# Tuning a nanobody against a Bacillaceae nucleotidyl transferase domain protein

The target is a polymerase nucleotidyl transferase domain-containing protein from Bacillaceae.

Target sequence: MKVLEKQIKESKKFLQEEYGIKKIGIFGSYARNEQQDSSDVDILIESEKALGLEFLSIKYYLEDKLGMKVDLATETMLKPQLREQILKEIVYLWDDTE

Starting nanobody, numbered sequentially along the chain: QVQLVESGGALVQPGGSLRLSCAASGFTDIPIGNRWYRQAPGKEREWVAGIFRFEPDTSYEDSVEGRFTISRDDARNTVYLQMNSLKPEDTAVYYCTKSVLDSVSPRVEFYWGQGTQVTVSS

Predicted complex (target, then binder):
């Protein structure tokens, strides 16, 4: 968990400048400390601009930094019935929305 | 088959230097991330350093930052770890790793070398 947070935080400047990422957080099993060795890491992002193909580029960027499979999501991709649970457990690394 | 071979581990006195090498062969997919880990006897394996395709290019565990430098030679498919100002607590087996994304499958495959022993003792 600490290493994941460090590596994502070190990427803040690049993610903001290249993809307009305003906030990013870890949720799911990694946020609950319930992960297994093969678990994907669940990451929520919000960008100031619409993401088309850049969504896949961001996923690969994070996989490069973390060395593990990333399950990347935006808020609109979350099922409404899961949204409350995810917001309870999410660990935001930064949130520059304003 | 994919193979990672570490070399350069040795016995050195405190304050000494070593350069570890990680030679890679057999990759058919583009690897992501290159990392060094270490494991001291009776302890969990810990991350040491990483070198990446995308900025920022490198990252270090706090206790080695400023003393260790990770680098790579893409022409030789080799990653290096330059270790300076070595301390007894740096004693461990050092492993290099690479990850590969399968272009057909959503799986990430992790590859580990056999390890190379570094011992820092007077």
């Amino acid at each position: 968990m600490k290493v994941l947070e460090k590596q994502i935080k070190e990427s803040k400047k690049f993610l903001q400048e290249e993809y307009g990422i305003k906030k990013i957080g870890i949720f799911g099993s990694y946020a609950r400390n319930e992960q297994q060795d093969s678990s994907d890491v669940d990451i929520l992002i919000e960008s100031e601009k619409a993401l088309g193909l850049e969504f896949l580029s961001i996923k690969y960027y994070l996989e490069d930094k973390l060395g593990m499979k990333v399950d990347l999501a935006t808020e609109t991709m979350l099922k409404p019935q899961l949204r409350e649970q995810i917001l309870k457990e999410i660990v935001y690394l930064w949130d520059d929305t304003e | 088959q994919v193979q990672l071979v570490e070399s350069g581990g040795a016995l050195v006195q405190p304050g000494g230097s070593l350069r570890l090498s990680c030679a890679a062969s057999g990759f058919t997919d583009i690897p992501i991330g290159n990392r060094w880990y270490r494991q001291a006897p009776g302890k969990e394996r810990e991350w040491v350093a990483g070198i990446f395709r995308f900025e920022p290019d490198t990252s270090y565990e706090d206790s080695v930052e400023g003393r260790f430098t990770i680098s790579r030679d893409d022409a030789r498919n080799t990653v290096y770890l330059q270790m300076n100002s070595l301390k007894p607590e740096d004693t461990a087996v050092y492993y290099c790793t690479k990850s590969v994304l399968d272009s057909v499958s959503p799986r990430v495959e992790f590859y580990w070398g056999q390890g190379t022993q570094v011992t820092v003792s007077s």

Every structure here is a prediction, and every effect on binding is computed from those models rather than measured.

## CDR1 and CDR2

What happens when the nanobody's glycine 33 and arginine 53 both change to lysine? Gly33 makes a backbone hydrogen bond to the target's Asp64, which Arg53 only grazes. The modelled interaction gets far weaker, and no reliable binding position emerges. A long side chain at 33 may crowd the backbone contact, though the two mutations cannot be separated here.

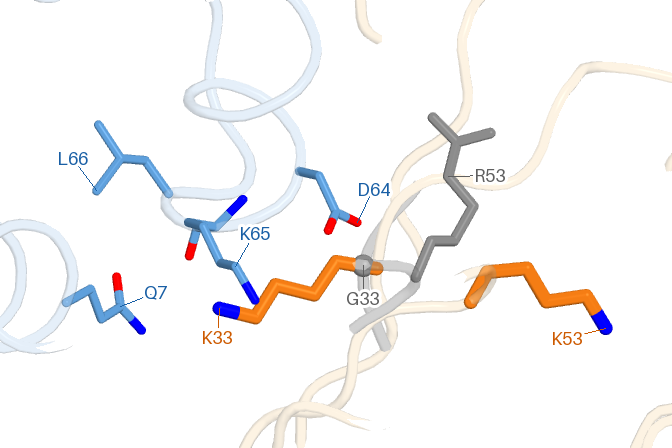
Glycine 33 and arginine 53 to lysine, overlaid on the earlier pose, with old side chains gray, new ones orange and target residues, including Asp64 and Lys65, blue. These views use one predicted model apiece and draw its polar contacts as dashes; the discussion ignores those that don't recur across predictions.

How does phenylalanine 52 to glutamine fare? This CDR2 ring rests against the target's Asp64 and Lys65. The predicted interaction weakens sharply. The candidate has no dependable pose, perhaps because a flexible, polar amide cannot replace a broad, flat packing surface.

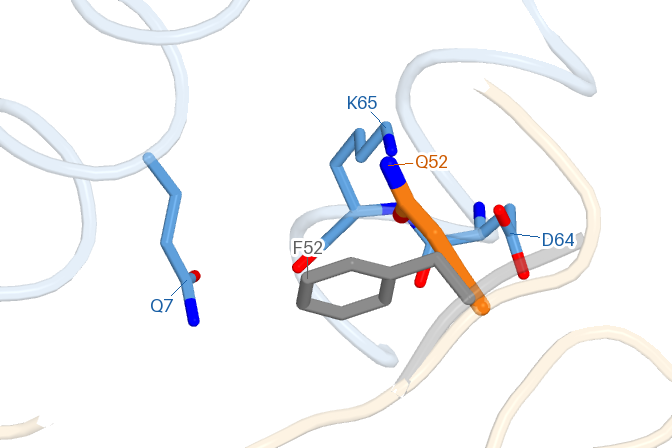
Phenylalanine 52 to glutamine, overlaid on the earlier pose beside target Asp64 and Lys65.

What about arginine 35 to leucine with phenylalanine 52 to aspartate? CDR1's Arg35 hydrogen-bonds to the backbone of target Asp64 and Lys65, the pair that Phe52 covers. The result is a much weaker modelled interaction, with no convincing placement. Leucine's side chain cannot make those bonds, and aspartate may repel Asp64, so either could be responsible.

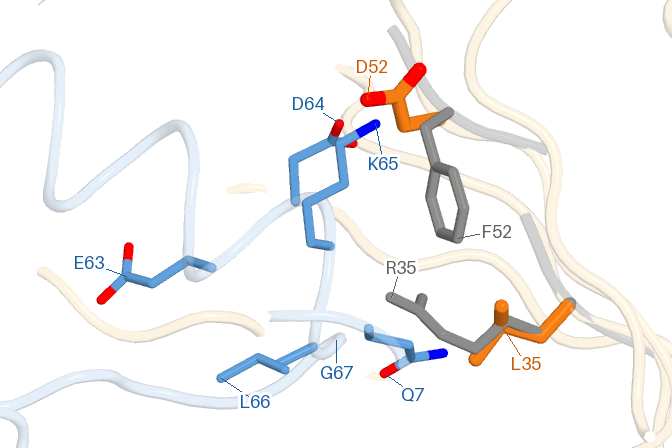
Arginine 35 to leucine and phenylalanine 52 to aspartate, overlaid on the earlier pose near target Asp64, Lys65 and Gly67.

What comes of phenylalanine 54 to isoleucine plus serine 103 to isoleucine? In CDR2, Phe54 lies against target Tyr61 and makes a backbone hydrogen bond to Lys65, while CDR3's Ser103 has no consistent partner. The modelled interaction gets far stronger, and this candidate becomes the current lead.

Ile54 keeps both contacts and also reaches target Phe14. Elsewhere, binder Glu65 gains a salt bridge to target Lys6, binder Arg35 loses its bond to target Lys65, and binder Arg107 approaches the like-charged target Lys69. A branched hydrophobic side chain may fit the two aromatic rings well, but neither mutation can take the credit alone.

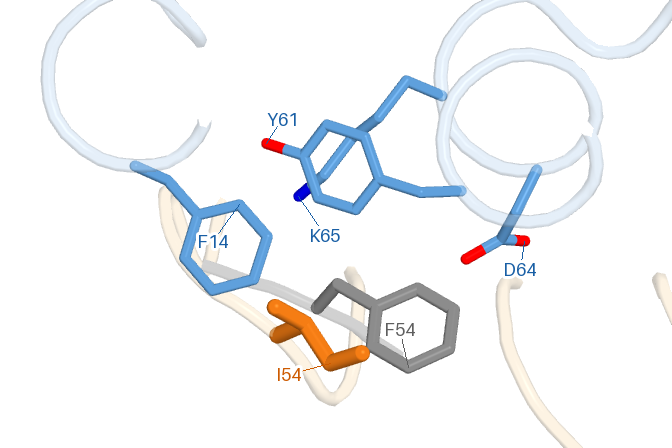
Phenylalanine 54 to isoleucine, with target Phe14, Tyr61 and Lys65.

## CDR2 along the target's helices

Where do phenylalanine 52 to aspartate and proline 56 to tyrosine take this lead? Phe52 covers target Asp64 and Lys65, while Pro56 touches Glu10 and Ser11 and bonds to Lys65 through its backbone. The computed interaction is far weaker, and the pose is uncertain. An acid near Asp64 and the loss of a loop-stiffening proline are both plausible causes.

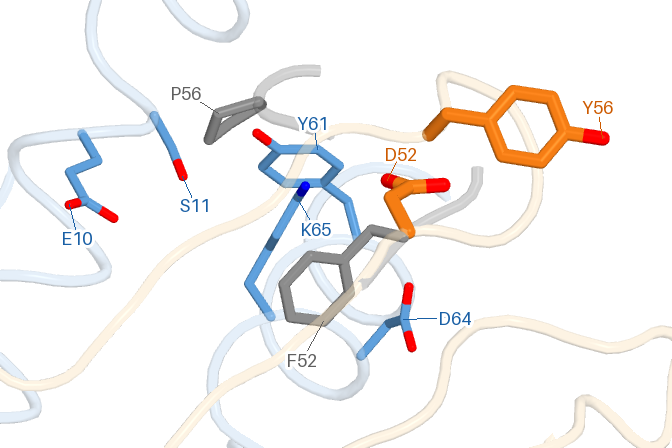
Phenylalanine 52 to aspartate and proline 56 to tyrosine, overlaid on the earlier pose near target Glu10, Ser11, Asp64 and Lys65.

What does glutamate 55 to isoleucine do? Glu55 leans on target Phe14 and forms backbone hydrogen bonds to Tyr61 and Lys65. The modelled interaction weakens greatly, leaving no trustworthy pose. Isoleucine branches close to the backbone and may disfavor the loop shape those bonds need.

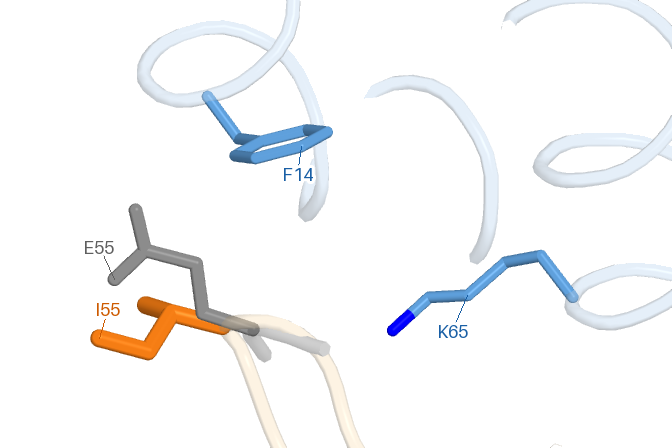
Glutamate 55 to isoleucine, with target Phe14 and Lys65.

## CDR3 and CDR2

How about phenylalanine 110 to threonine? This CDR3 ring spreads across the target's Glu63, Gly67 and Met68, where a helix gives way to a loop. A far weaker predicted interaction follows, without a settled binding position. Threonine is probably too small to cover that surface.

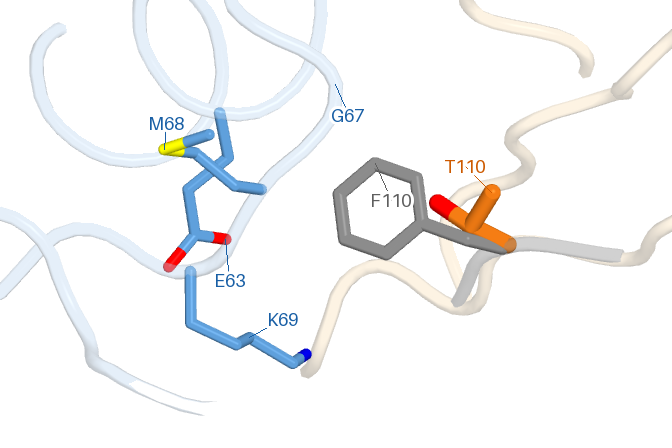
Phenylalanine 110 to threonine, overlaid on the earlier pose by target Glu63, Gly67 and Met68.

What if isoleucine 54 returns to phenylalanine while proline 106 changes to glycine? Ile54 contacts target Phe14, Tyr61 and Lys65, and CDR3's Pro106 rests on target Tyr60. The modelled interaction gets much weaker. Phe54 keeps the same partners, but Gly106 hardly reaches Tyr60, and the salt bridge from binder Glu65 to target Lys6 disappears. Lost packing and a floppier CDR3 may contribute, as may the bulkier ring at 54.

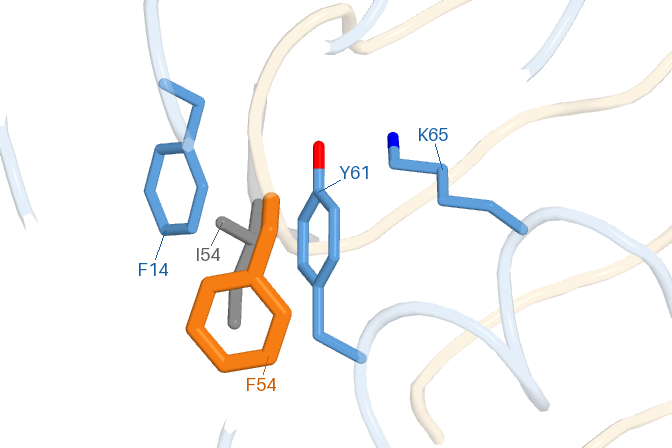
Isoleucine 54 to phenylalanine, with target Phe14, Tyr61 and Lys65.

And proline 106 to isoleucine alone, at that same contact with target Tyr60? The predicted interaction is weaker than the current lead's. Ile106 makes a backbone hydrogen bond to the tyrosine, but the binder's Leu101 no longer lies against it. Proline may hold CDR3 in a shape that lets both positions pack there.

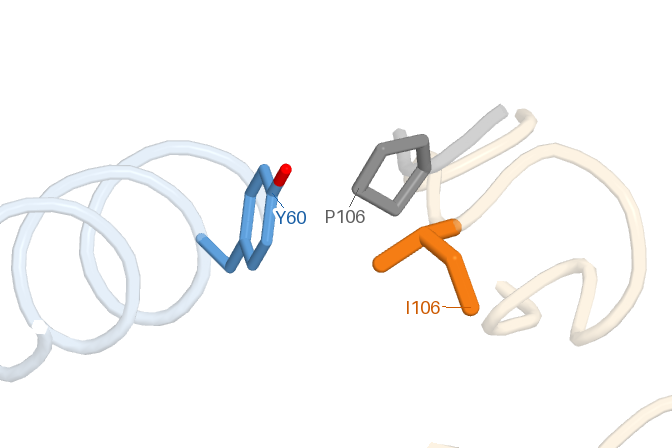
Proline 106 to isoleucine, with target Tyr60.

What follows from glutamate 55 to proline, at the CDR2 position touching target Phe14, Tyr61 and Lys65? The modelled interaction becomes far weaker, and the nanobody cannot be placed with confidence. Proline restricts the backbone and lacks an amide hydrogen, which could disturb the loop's hydrogen bonds in this lead.

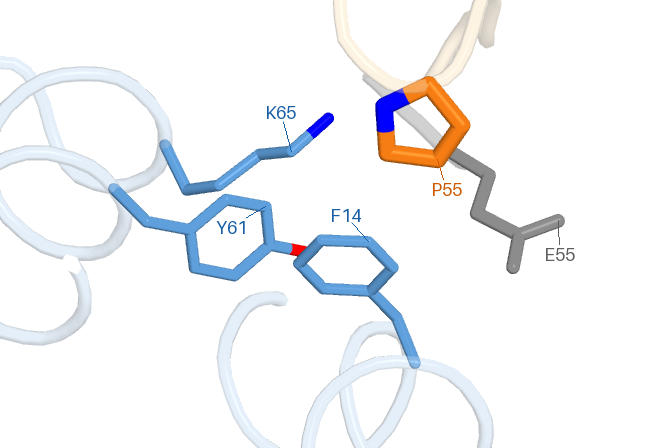
Glutamate 55 to proline, with target Phe14, Tyr61 and Lys65.

## Around the target's Asp64 and Lys65

How does the ring over target Asp64 and Lys65 respond to phenylalanine 52 to tyrosine? The modelled interaction gets stronger, making this candidate the current lead. Tyr52 preserves the packing and adds a hydrogen bond to the backbone of Lys65, although binder Glu65 loses its salt bridge to target Lys6. Unlike glutamine or aspartate, tyrosine offers a polar group while keeping the ring, which likely explains the gain.

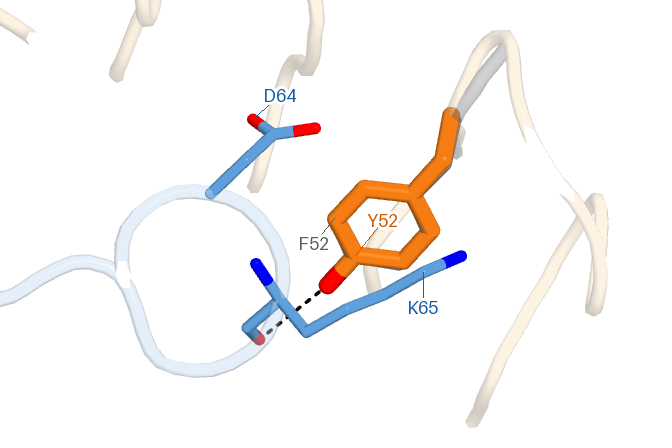
Phenylalanine 52 to tyrosine, with target Asp64 and Lys65.

What about glycine 33 to arginine together with phenylalanine 110 to tyrosine? Gly33's backbone bonds to target Asp64, and Phe110 now touches target Glu63, Gly67, Met68 and Lys69. The computed interaction weakens drastically, with no credible pose. Both mutations add bulk at existing contacts, so either might crowd the interface.

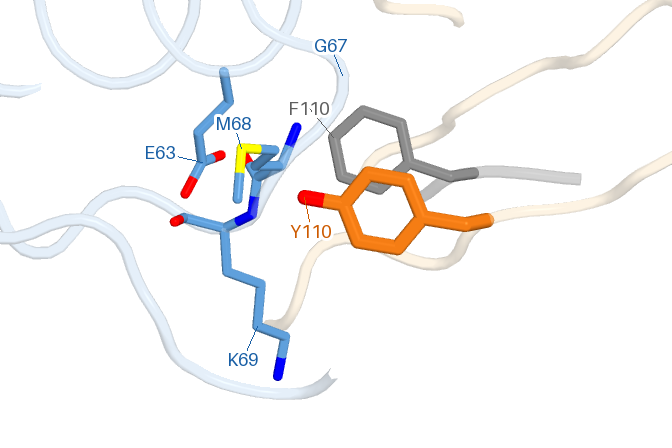
Phenylalanine 110 to tyrosine, with target Glu63, Gly67, Met68 and Lys69.

What does glycine 33 to arginine do by itself, at that bond to target Asp64? Again the modelled interaction is far weaker and the placement unreliable. This mutation is enough to account for the previous result, leaving tyrosine at 110 unresolved. The backbone at 33 probably comes too close to the target to leave room for a long side chain.

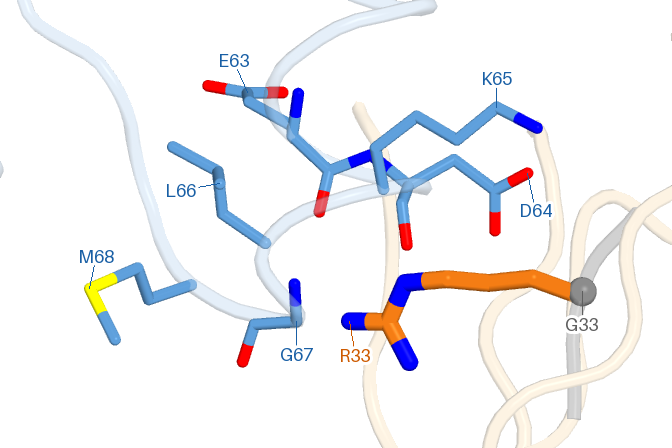
Glycine 33 to arginine, overlaid on the earlier pose beside target residues Glu63 through Met68.

How do isoleucine 32 to leucine and glutamate 55 to proline behave together? CDR1's Ile32 sits against target Asp64, while Glu55 contacts target Phe14, Tyr61 and Lys65. The predicted interaction is essentially unchanged, so the current lead stays.

Leu32 still touches Asp64 and Pro55 still touches Phe14, but the backbone bonds at 55 vanish, as do Ile54's contacts with target Phe14, Tyr61 and Lys65. The contacts do not explain why proline is tolerated this time, though Leu32, Tyr52 or both may compensate.

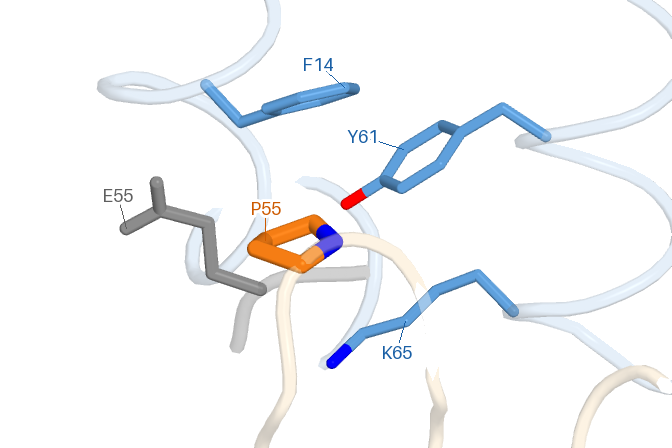
Glutamate 55 to proline, shown with target Phe14, Tyr61 and Lys65.

What is the effect of tyrosine 52 to valine with arginine 107 to lysine? Tyr52 covers target Asp64 and Lys65 and bonds to the latter's backbone, while CDR3's Arg107 lies near target Lys69. The modelled interaction comes out much weaker, with no well-defined pose. Since lysine keeps the positive charge, the missing ring is the likelier cause, though this pairing cannot prove it.

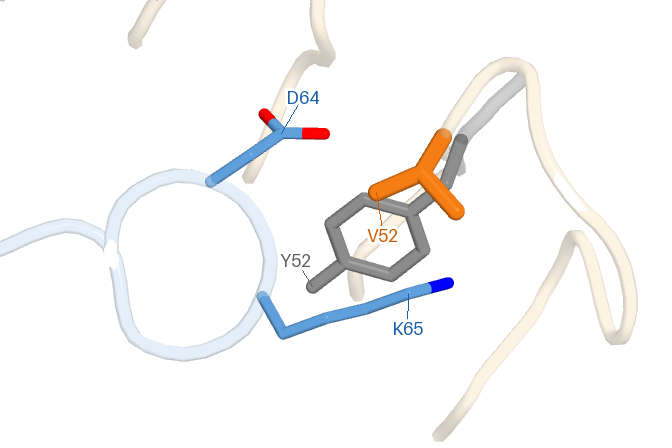
Tyrosine 52 to valine, overlaid on the earlier pose by target Asp64 and Lys65.

## Nonpolar side chains in CDR2 and CDR1

What happens with proline 56 to leucine? Pro56 rests on target Glu10 and makes a backbone hydrogen bond to Lys65. The predicted interaction gets far weaker. Leu56 finds no lasting contact, and the backbone bonds from Ile54 to target Lys65 and from Glu55 to target Tyr61 are lost. Glu55 instead packs and hydrogen-bonds with Tyr61 through its side chain and forms a salt bridge with Lys65. Proline seems to organize the loop in a way these new contacts cannot replace.

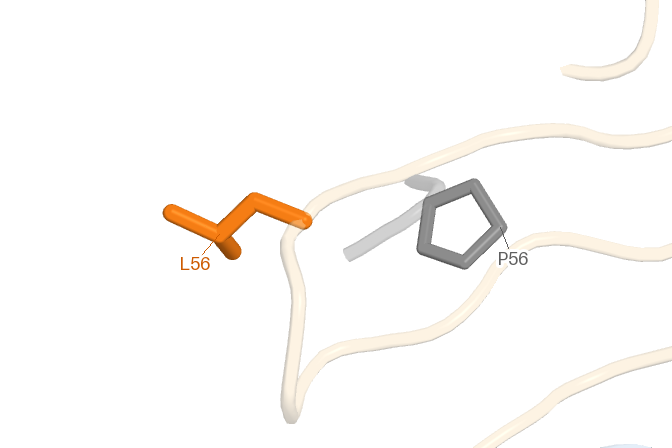
Proline 56 to leucine, with the old binder overlaid on the new pose and no target residue near enough to draw.

How does isoleucine 54 to asparagine fare, where the side chain meets target Phe14 and Tyr61 and the backbone bonds to Lys65? The modelled interaction weakens steeply, and no reliable pose remains. Asparagine is similar in size but polar, so it probably suits this aromatic patch poorly.

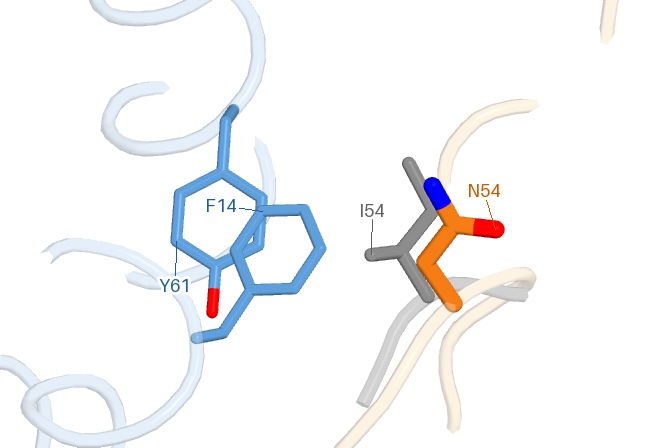
Isoleucine 54 to asparagine, overlaid on the earlier pose near target Phe14 and Tyr61.

What does isoleucine 32 to leucine do alone, at its contact with target Asp64? The modelled interaction gets stronger, and the candidate becomes the current lead. Leu32 has the same partner, so the contacts offer no clear explanation. The result does suggest that Pro55 cancelled a benefit when the two were combined.

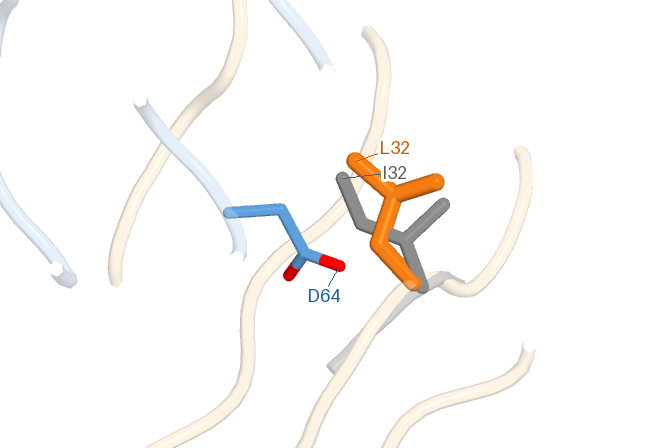
Isoleucine 32 to leucine, with target Asp64.

## The whole interface

The best design carries isoleucine 32 to leucine, phenylalanine 52 to tyrosine, phenylalanine 54 to isoleucine and serine 103 to isoleucine. Its interface is confidently predicted, and its modelled interaction is far stronger than the starting nanobody's.

Final sequence: QVQLVESGGALVQPGGSLRLSCAASGFTDIPLGNRWYRQAPGKEREWVAGIYRIEPDTSYEDSVEGRFTISRDDARNTVYLQMNSLKPEDTAVYYCTKSVLDIVSPRVEFYWGQGTQVTVSS

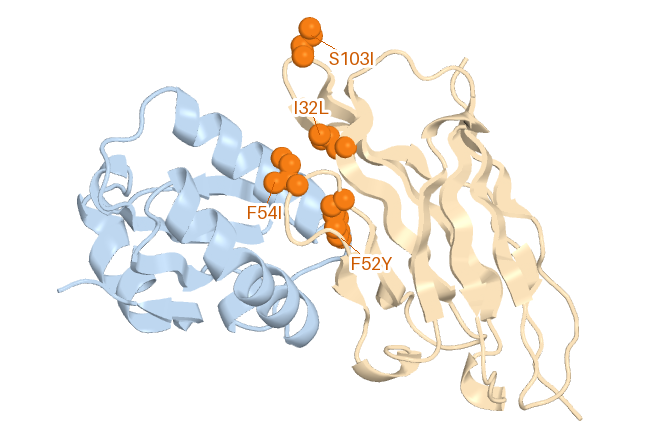
The final complex, with the target pale blue, the binder pale orange and side chains that differ from the start as orange spheres.

The predictions favor a binder that closes around the target's Asp64 and Lys65. The binder's Leu32 packs against Asp64, the Gly33 backbone and Ser99 hydrogen-bond to it, and Arg35 adds a salt bridge. Position 52 prefers an aromatic ring, ideally tyrosine, which also bonds to the target's backbone.

Further along CDR2, the models favor hydrophobic isoleucine at 54 against target Phe14 and Tyr61, followed by glutamate at 55 and proline at 56, all with backbone bonds to target Lys65. In CDR3 they favor proline at 106, Leu101 and Val108 against target Tyr60, and a broad phenylalanine ring at 110 over target Glu63, Gly67 and Met68. The binder's Trp47, Ser59, Tyr60 and Asp62 engage the target's N-terminal helix, but no candidate tests them.

The predictions argue against long side chains at 33, removing the ring at 52 or 110, a polar residue like asparagine at 54, and replacing either proline at 56 or 106. Isoleucine at 55 is also disfavored, and proline there is at best tolerated. On this surface, a new hydrogen bond appears to help the modelled interaction when the existing packing and loop shape survive.